# Nanobody variants against an HTH HARE-type domain-containing protein

The starting design is a 124-residue nanobody that meets its target, an HTH HARE-type domain-containing protein, through CDR2 and CDR3. All structures and outcomes here come from comparing computed predictions, and none is measured.

Target sequence: MSKYDQAAIEAVELIYQGATNSPVEAWDIATSELFGKGSWGQKKGCPKNAFLGLCEEGCIEGIPKGLYNTRRKSKNKDYAIKAVKLIKVQPNLLENIKELWNKVTNNSGISHNHQMDVVKALSKKNYIQG

Starting design: QVQLQESGGGLVQAGGSLRLSCTTSGRTFSEYNISWFRQAPGEEREFVGAIFARGGNTYYADSVKGRFTISRDNAKNTFYLQMNSLKTEDTAVYYCAATSPNLFIGRPELYDYWGQGTQVTVSS

Predicted complex (target, then binder):
């Protein structure tokens, strides 16, 4: 399990606890704990934008649909949303992240950079809205 | 008239168990997130846990995780808080509350419907 799996779970749980209503703040807190404030791991945009995209579309139980990220047009948001839809139809894709990523990108050859770690972690925790 | 009513509070020895009930009337709360909060004297209201409207997923504060369980009985319009391994620190007035699934669960100010509260006292 990557630290981005952990970061996604912790960010959602911070919101559930009422520590923050901001998915951006929740992600920053979780990644500060896991990677260190200001680190390259915290600054990585691919998993962050996947997480925030799920939040914005209301895909996460208990987090309202909204405009949380100033950079709303992101390919990583689109990848995350497509992954959630594919998993609902074909749940076994959670067991094969490489196959999930290939389907999400239409076998484009784009390198996976933890976007599906976020989707997998939240799906396995049952935090994805059904 | 929409109402939530807690019951089942009382005095219990540390290590003991209690089950609180939250009975609803006036409307069906099957599409609401239901949370339990507690408030000790001189303290702010503290989130205890929630059961989400869909799927029956639950979430608990760290202080009660593993000891408390929330469940619902939609046929009876009733929600339960099963409290096990009680500690003196669990002494408080316990409230059930309901909010829309489109709102955050951890903010008491976002809850439109509240019970009157039931006292739980845990003696050593």
């Amino acid at each position: 399990m990557s630290k981005y799996d952990q970061a996604a779970i912790e960010a959602v749980e911070l919101i559930y606890q009422g520590a923050t209503n901001s998915p951006v703040e929740a992600w920053d807190i979780a990644t500060s704990e896991l990677f260190g404030k200001g680190s390259w791991g915290q600054k990585k945009g691919c998993p962050k934008n996947a997480f925030l995209g799920l939040c914005e579309e209301g895909c996460i139980e208990g987090i309202p649909k909204g405009l949380y990220n100033t950079r709303r047009k992101s390919k990583n948001k689109d990848y995350a949303i497509k992954a959630v839809k594919l998993i609902k139809v074909q749940p076994n894709l959670l067991e094969n992240i490489k196959e999930l990523w290939n389907k999400v990108t239409n076998n484009s050859g784009i390198s996976h950079n933890h976007q599906m770690d976020v989707v997998k972690a939240l799906s396995k925790k049952n935090y994805i809205q059904g | 008239q929409v109402q939530l009513q807690e019951s089942g509070g009382g005095l219990v020895q540390a290590g003991g168990s209690l089950r609180l009930s939250c009975t609803t009337s006036g409307r069906t709360f099957s599409e609401y997130n239901i949370s339990w909060f507690r408030q000790a004297p001189g303290e702010e209201r503290e989130f205890v846990g929630a059961i989400f409207a869909r799927g029956g997923n639950t979430y608990y504060a760290d202080s009660v995780k593993g000891r408390f369980t929330i469940s619902r009985d939609n046929a009876k319009n009733t929600f339960y808080l099963q409290m096990n391994s009680l500690k003196t620190e669990d002494t408080a007035v316990y409230y059930c509350a309901a909010t829309s699934p489109n709102l955050f669960i951890g903010r008491p100010e976002l809850y439109d419907y509240w019970g009157q509260g039931t006292q739980v006292t845990v003696s050593s």

Numbering runs sequentially along each chain, without an antibody scheme. In CDR2, F52 rests against target Y16, E61 and G62, and N57 hydrogen-bonds to the backbone of target N126. Binder Y59 lies along the target's helical residues E13, Y16 and Q17, with a hydrogen bond to Q17. In CDR3, F104 sits among target I15, N21, I63 and P64, while I105 meets target Y16 and R107 meets target N21.

Each variant is built on the best design so far, called the template, and compared with it.

## G55N+L103N

It seems from the prediction that G55N+L103N is highly favorable to binding. In CDR2, G55 has no stable contact, whereas N55 grazes target E61, N126 and I128. In CDR3, either residue at 103 only skims target G62 and P64. Nearby, binder G106 gains a backbone-to-backbone hydrogen bond with target Y16, so the loops may settle better, though neither swap can be credited alone. Both enter the template.

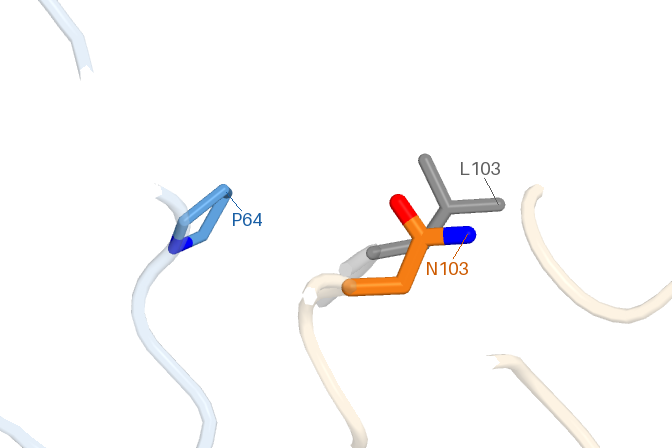
L103N beside target P64, with the old side chain in gray, the new one in orange and the target in blue. Only one of the repeated predictions is pictured each time, with dashes for its possible hydrogen bonds; a bond that most other predictions lack is treated as absent in the text.

## F52R

By the model's reckoning, the F52R variant is a much weaker binder than the template. F52 lies against target Y16 and E61, but the arginine variant cannot be placed reliably. Although arginine could in principle pair with E61, that apparently does not replace a nonpolar ring beside Y16. F52 stays.

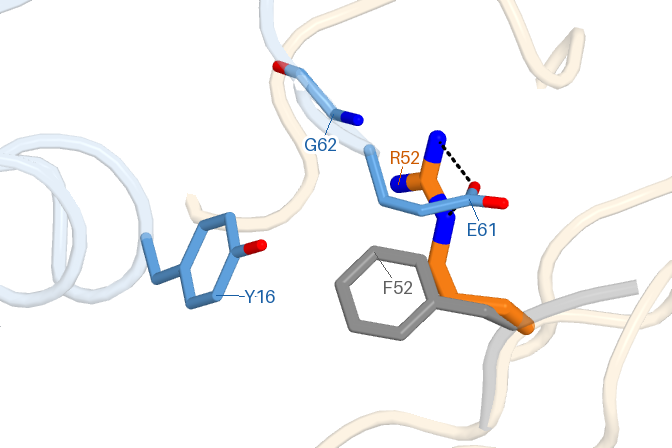
F52R with target Y16, E61 and G62.

## F52H+R54N

The predicted outcome of F52H+R54N is a large loss of binding. In the template, CDR2's R54 forms a salt bridge with target E61 and a hydrogen bond with target Q129. Asparagine is shorter and uncharged, while histidine makes the ring beside target Y16 smaller and more polar. Either could hurt, but the variant's position is too uncertain to tell. Neither is kept.

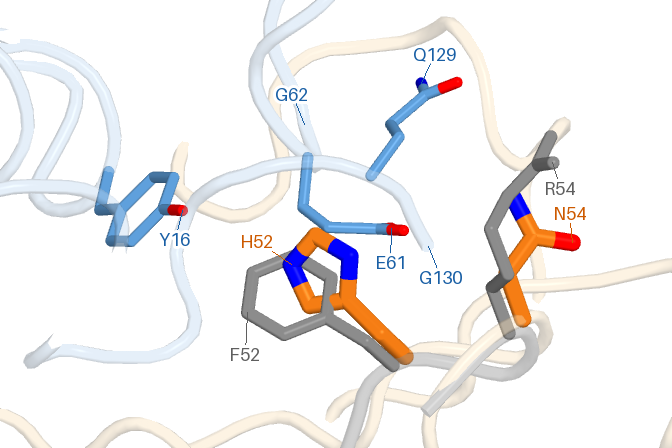
F52H+R54N laid onto the template's pose, with target Y16, E61, G62, Q129 and G130.

## F52L+F104I

Placed in the template, F52L+F104I appears very unfavorable to modelled binding. It removes the ring against target Y16 and E61 and the ring against target I15, N21 and P64, and no dependable pose emerges. Both replacements are hydrophobic, which suggests that size or shape matters at one or both sites. The template is unchanged.

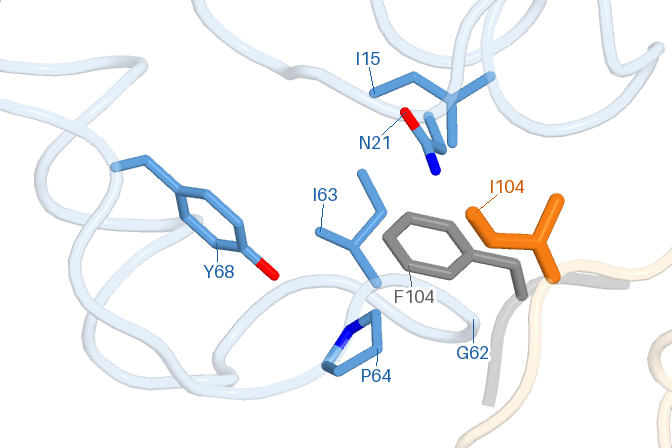
F104I with target I15, N21, G62, I63, P64 and Y68.

## N103K+F104L

The model rates N103K+F104L a far weaker binder than the template. Binder N103 only brushes target G62 and P64, whereas F104 is seated against target I15, N21 and P64. Leucine may fill that space poorly, or the added charge may disturb the loop. The new contacts are uncertain, and both swaps are dropped.

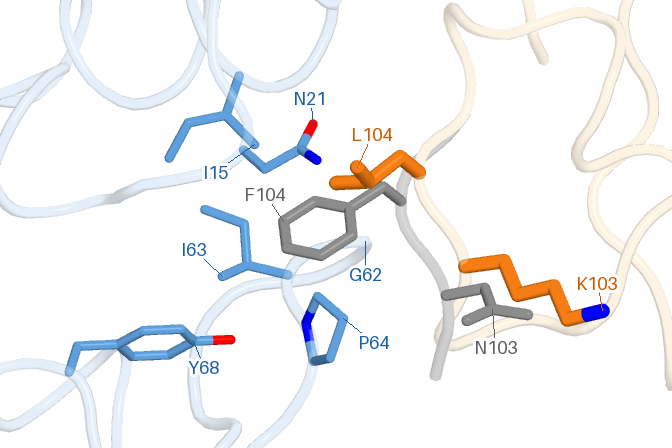
N103K+F104L with target I15, N21, G62, I63, P64 and Y68.

## Y59W

The computed outcome of Y59W is no real change in binding. Tryptophan still covers target E13, Y16 and Q17 and also reaches Y127, but the hydrogen bond to Q17 disappears. This helical surface seems to accept a larger ring without rewarding it, so the template keeps Y59.

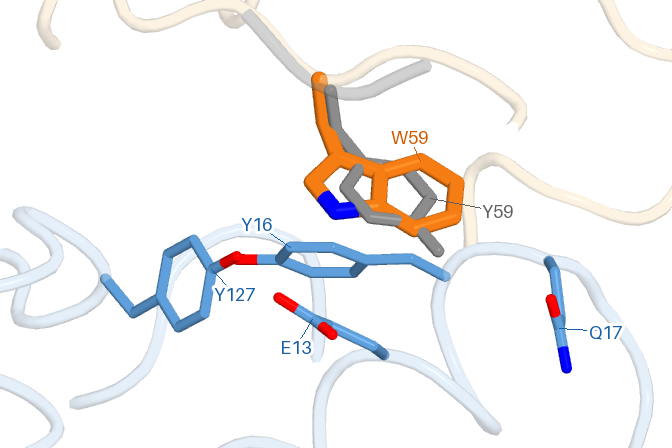
Y59W with target E13, Y16, Q17 and Y127.

## I105F

It seems that I105F is unfavorable to predicted binding. The ring keeps isoleucine's contact with target Y16 and adds target G62. However, binder G106 loses its backbone hydrogen bond to Y16, and binder R54 no longer rests against target Q129. The extra bulk may nudge the interface out of position. I105 stays.

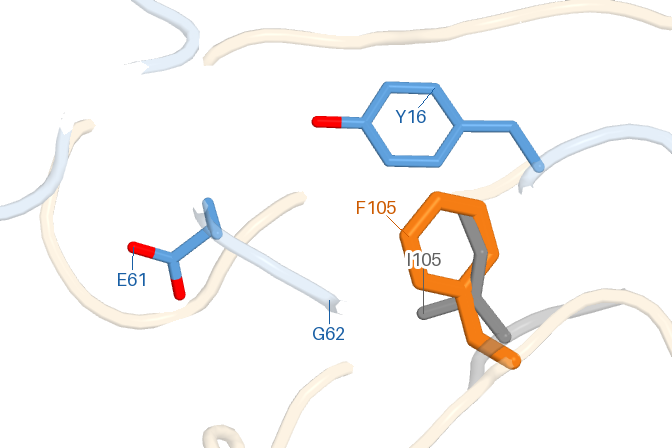
I105F with target Y16, E61 and G62.

## Y59F

By the model's reckoning, Y59F gives a stronger binder than the template. Removing the hydroxyl gives up the hydrogen bond to target Q17, while the ring still spans target E13, Y16 and Q17. That bond may not repay the cost of drawing a polar group out of water. F59 is carried forward.

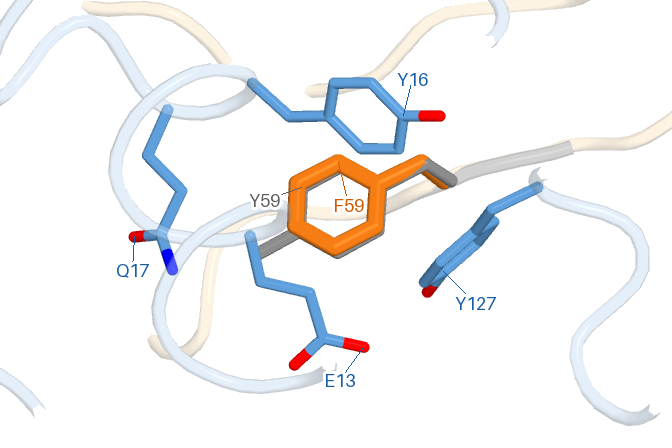
Y59F with target E13, Y16, Q17 and Y127.

## R107Y

The expected outcome of R107Y is a loss of binding. Arginine touches target G18 and hydrogen-bonds to its backbone. Tyrosine spreads over target G18, T20 and N21, bonding instead to the backbones of T20 and N21, while binder R54 loses its hydrogen bond to target Q129. The wider contact with this loop apparently fails to offset what is lost. R107 stays.

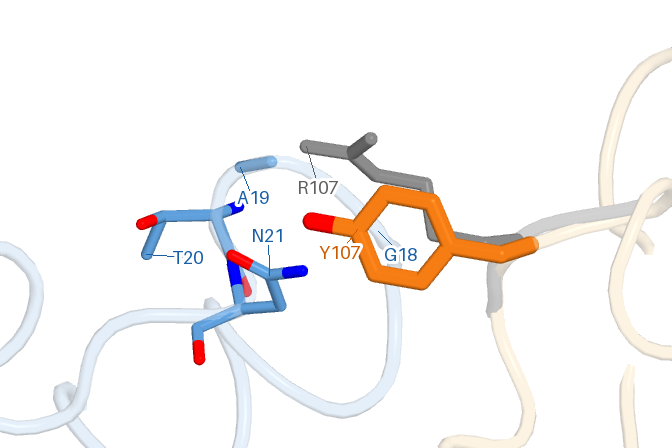
R107Y with target G18, A19, T20 and N21.

## F59L

In the template, F59L looks highly unfavorable to computed binding. Leucine retains target Y16 but loses E13 and Q17, probably because it lacks a ring's breadth. Elsewhere, binder F47 picks up target Y16 and binder F52 picks up target G62, but binder D62 comes near target E13, where the negative charges may repel. The swap is set aside.

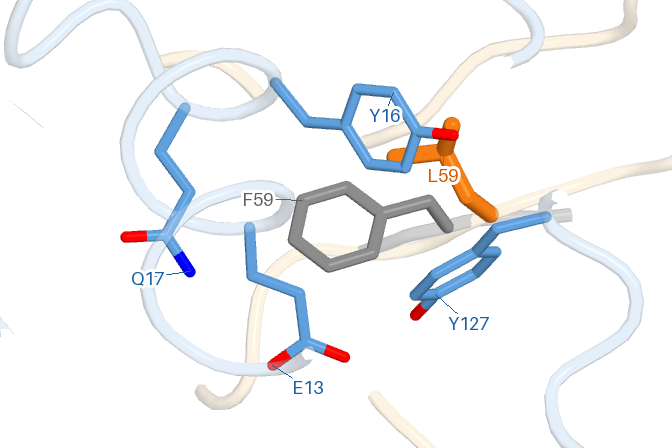
F59L with target E13, Y16, Q17 and Y127.

## L110Y

The model judges the L110Y variant a stronger binder than the template. Both side chains at this CDR3 position only graze target N21, so local contacts do not explain the gain. Binder N55 acquires a hydrogen bond to the backbone of target N126, hinting at an indirect effect on how the nanobody sits. Y110 joins the template.

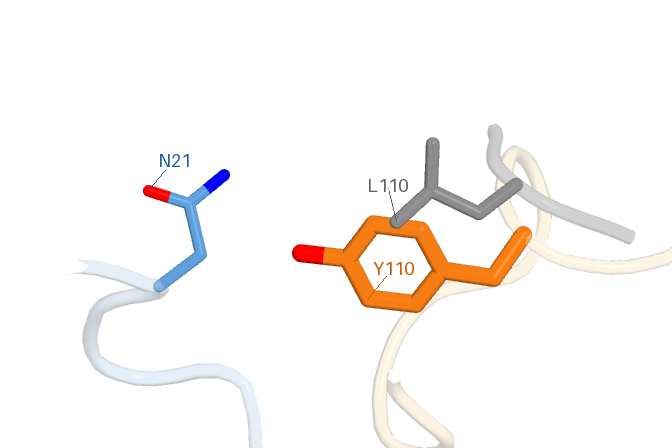
L110Y with target N21.

## F59Y+F104P

The modelled outcome of F59Y+F104P is a large loss of binding. Y59 keeps the helix contacts and restores the hydrogen bond to target Q17. Where F104 reaches target I15, N21, I63 and P64, proline meets only P64 and may also constrain CDR3. Tyrosine has already ranked below phenylalanine at 59, so both swaps may contribute. Neither is kept.

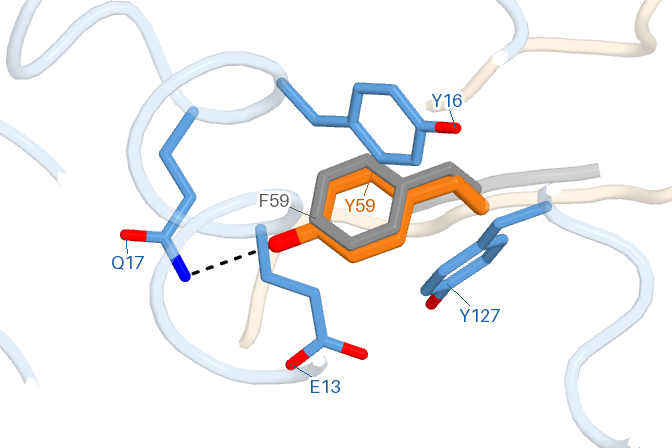
F59Y with target E13, Y16, Q17 and Y127.

## F59L alongside Y110

It seems that F59L, in the template carrying Y110, is unfavorable to predicted binding. Leucine again holds target Y16 and gives up E13 and Q17. The penalty is smaller than before but still clear, supporting the case for a ring along this helix. F59 stays.

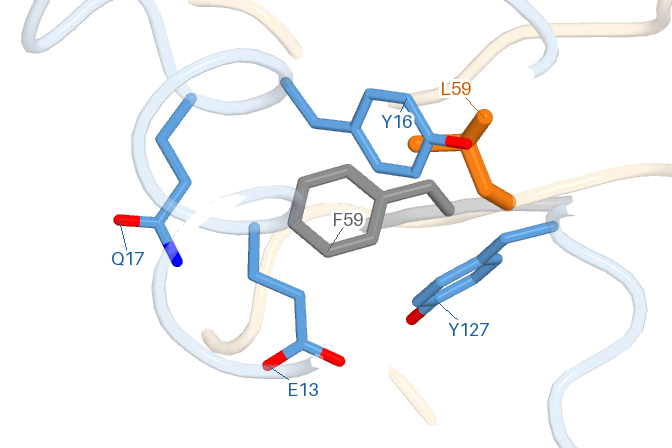
F59L with target E13, Y16, Q17 and Y127.

## F59M+F104V

By the model's estimate, F59M+F104V binds far more weakly than the template. Flexible methionine replaces the ring on target E13, Y16 and Q17, and short valine replaces the ring among target I15, N21, I63 and P64. Lost packing is a plausible cause, though the pose is unresolved and the swaps cannot be separated. The template stands.

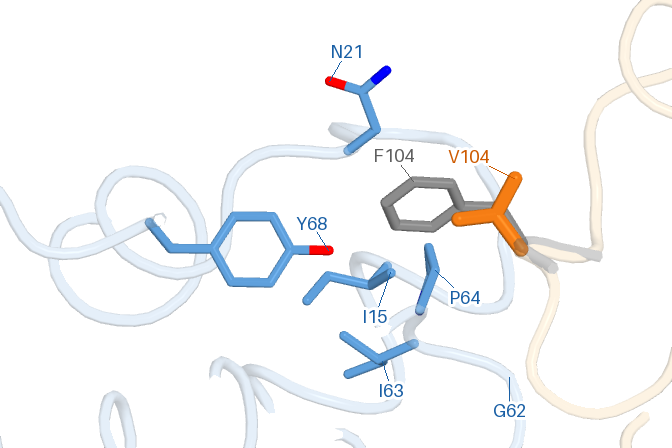
F104V laid onto the template's pose, with target I15, N21, G62, I63, P64 and Y68.

## N57G+F104E

The predicted outcome of N57G+F104E is a steep loss of binding. Glycine removes the side chain that touches target N126 and bonds to its backbone. Glutamate would bring a charge beside the nonpolar target residues I15, I63 and P64. Either could be costly, and the model finds no trustworthy placement. Both are discarded.

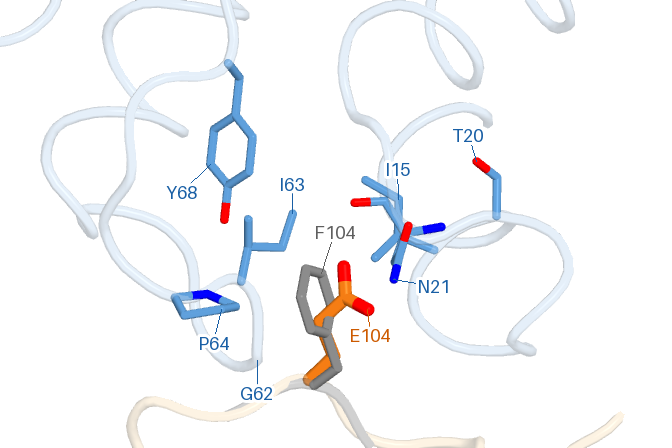
F104E laid onto the template's pose, with target I15, T20, N21, G62, I63, P64 and Y68.

## The resulting design

The best design overall carries G55N+Y59F+L103N+L110Y. Its predicted binding is far better than the start's, and its interface is modelled with confidence.

Final sequence: QVQLQESGGGLVQAGGSLRLSCTTSGRTFSEYNISWFRQAPGEEREFVGAIFARNGNTFYADSVKGRFTISRDNAKNTFYLQMNSLKTEDTAVYYCAATSPNNFIGRPEYYDYWGQGTQVTVSS

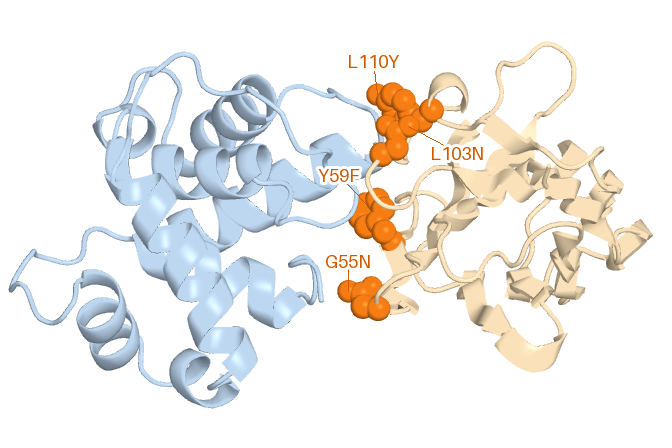
The whole final complex, with the target in pale blue, the binder in pale orange and side chains that differ from the start as orange spheres.

## What this target wants

The predictions favor aromatic rings around target Y16 and the neighboring loop from E61 to P64. The clearest case is binder position 59, where phenylalanine leads, tyrosine and tryptophan are tolerated, and leucine covers too little of the helix. F52 and F104 also look worth preserving: every variant replacing either fares much worse, although only F52R tests one alone.

Polar contacts complete the modelled interface. Binder R54 supplies a long, positive side chain for target E61 and Q129, and asparagines at 55 and 57 bond to the backbone of target N126. Binder G106 and R107 bond to the backbones of target Y16 and G18, respectively. At the margins, the predictions prefer Y110 and the N55 and N103 pair, perhaps through indirect effects.

They argue against arginine at 52, against shrinking the interface rings, and against phenylalanine at 105 or tyrosine at 107. Those last two swaps touch more of the target, yet cost existing hydrogen bonds and lower the predicted binding.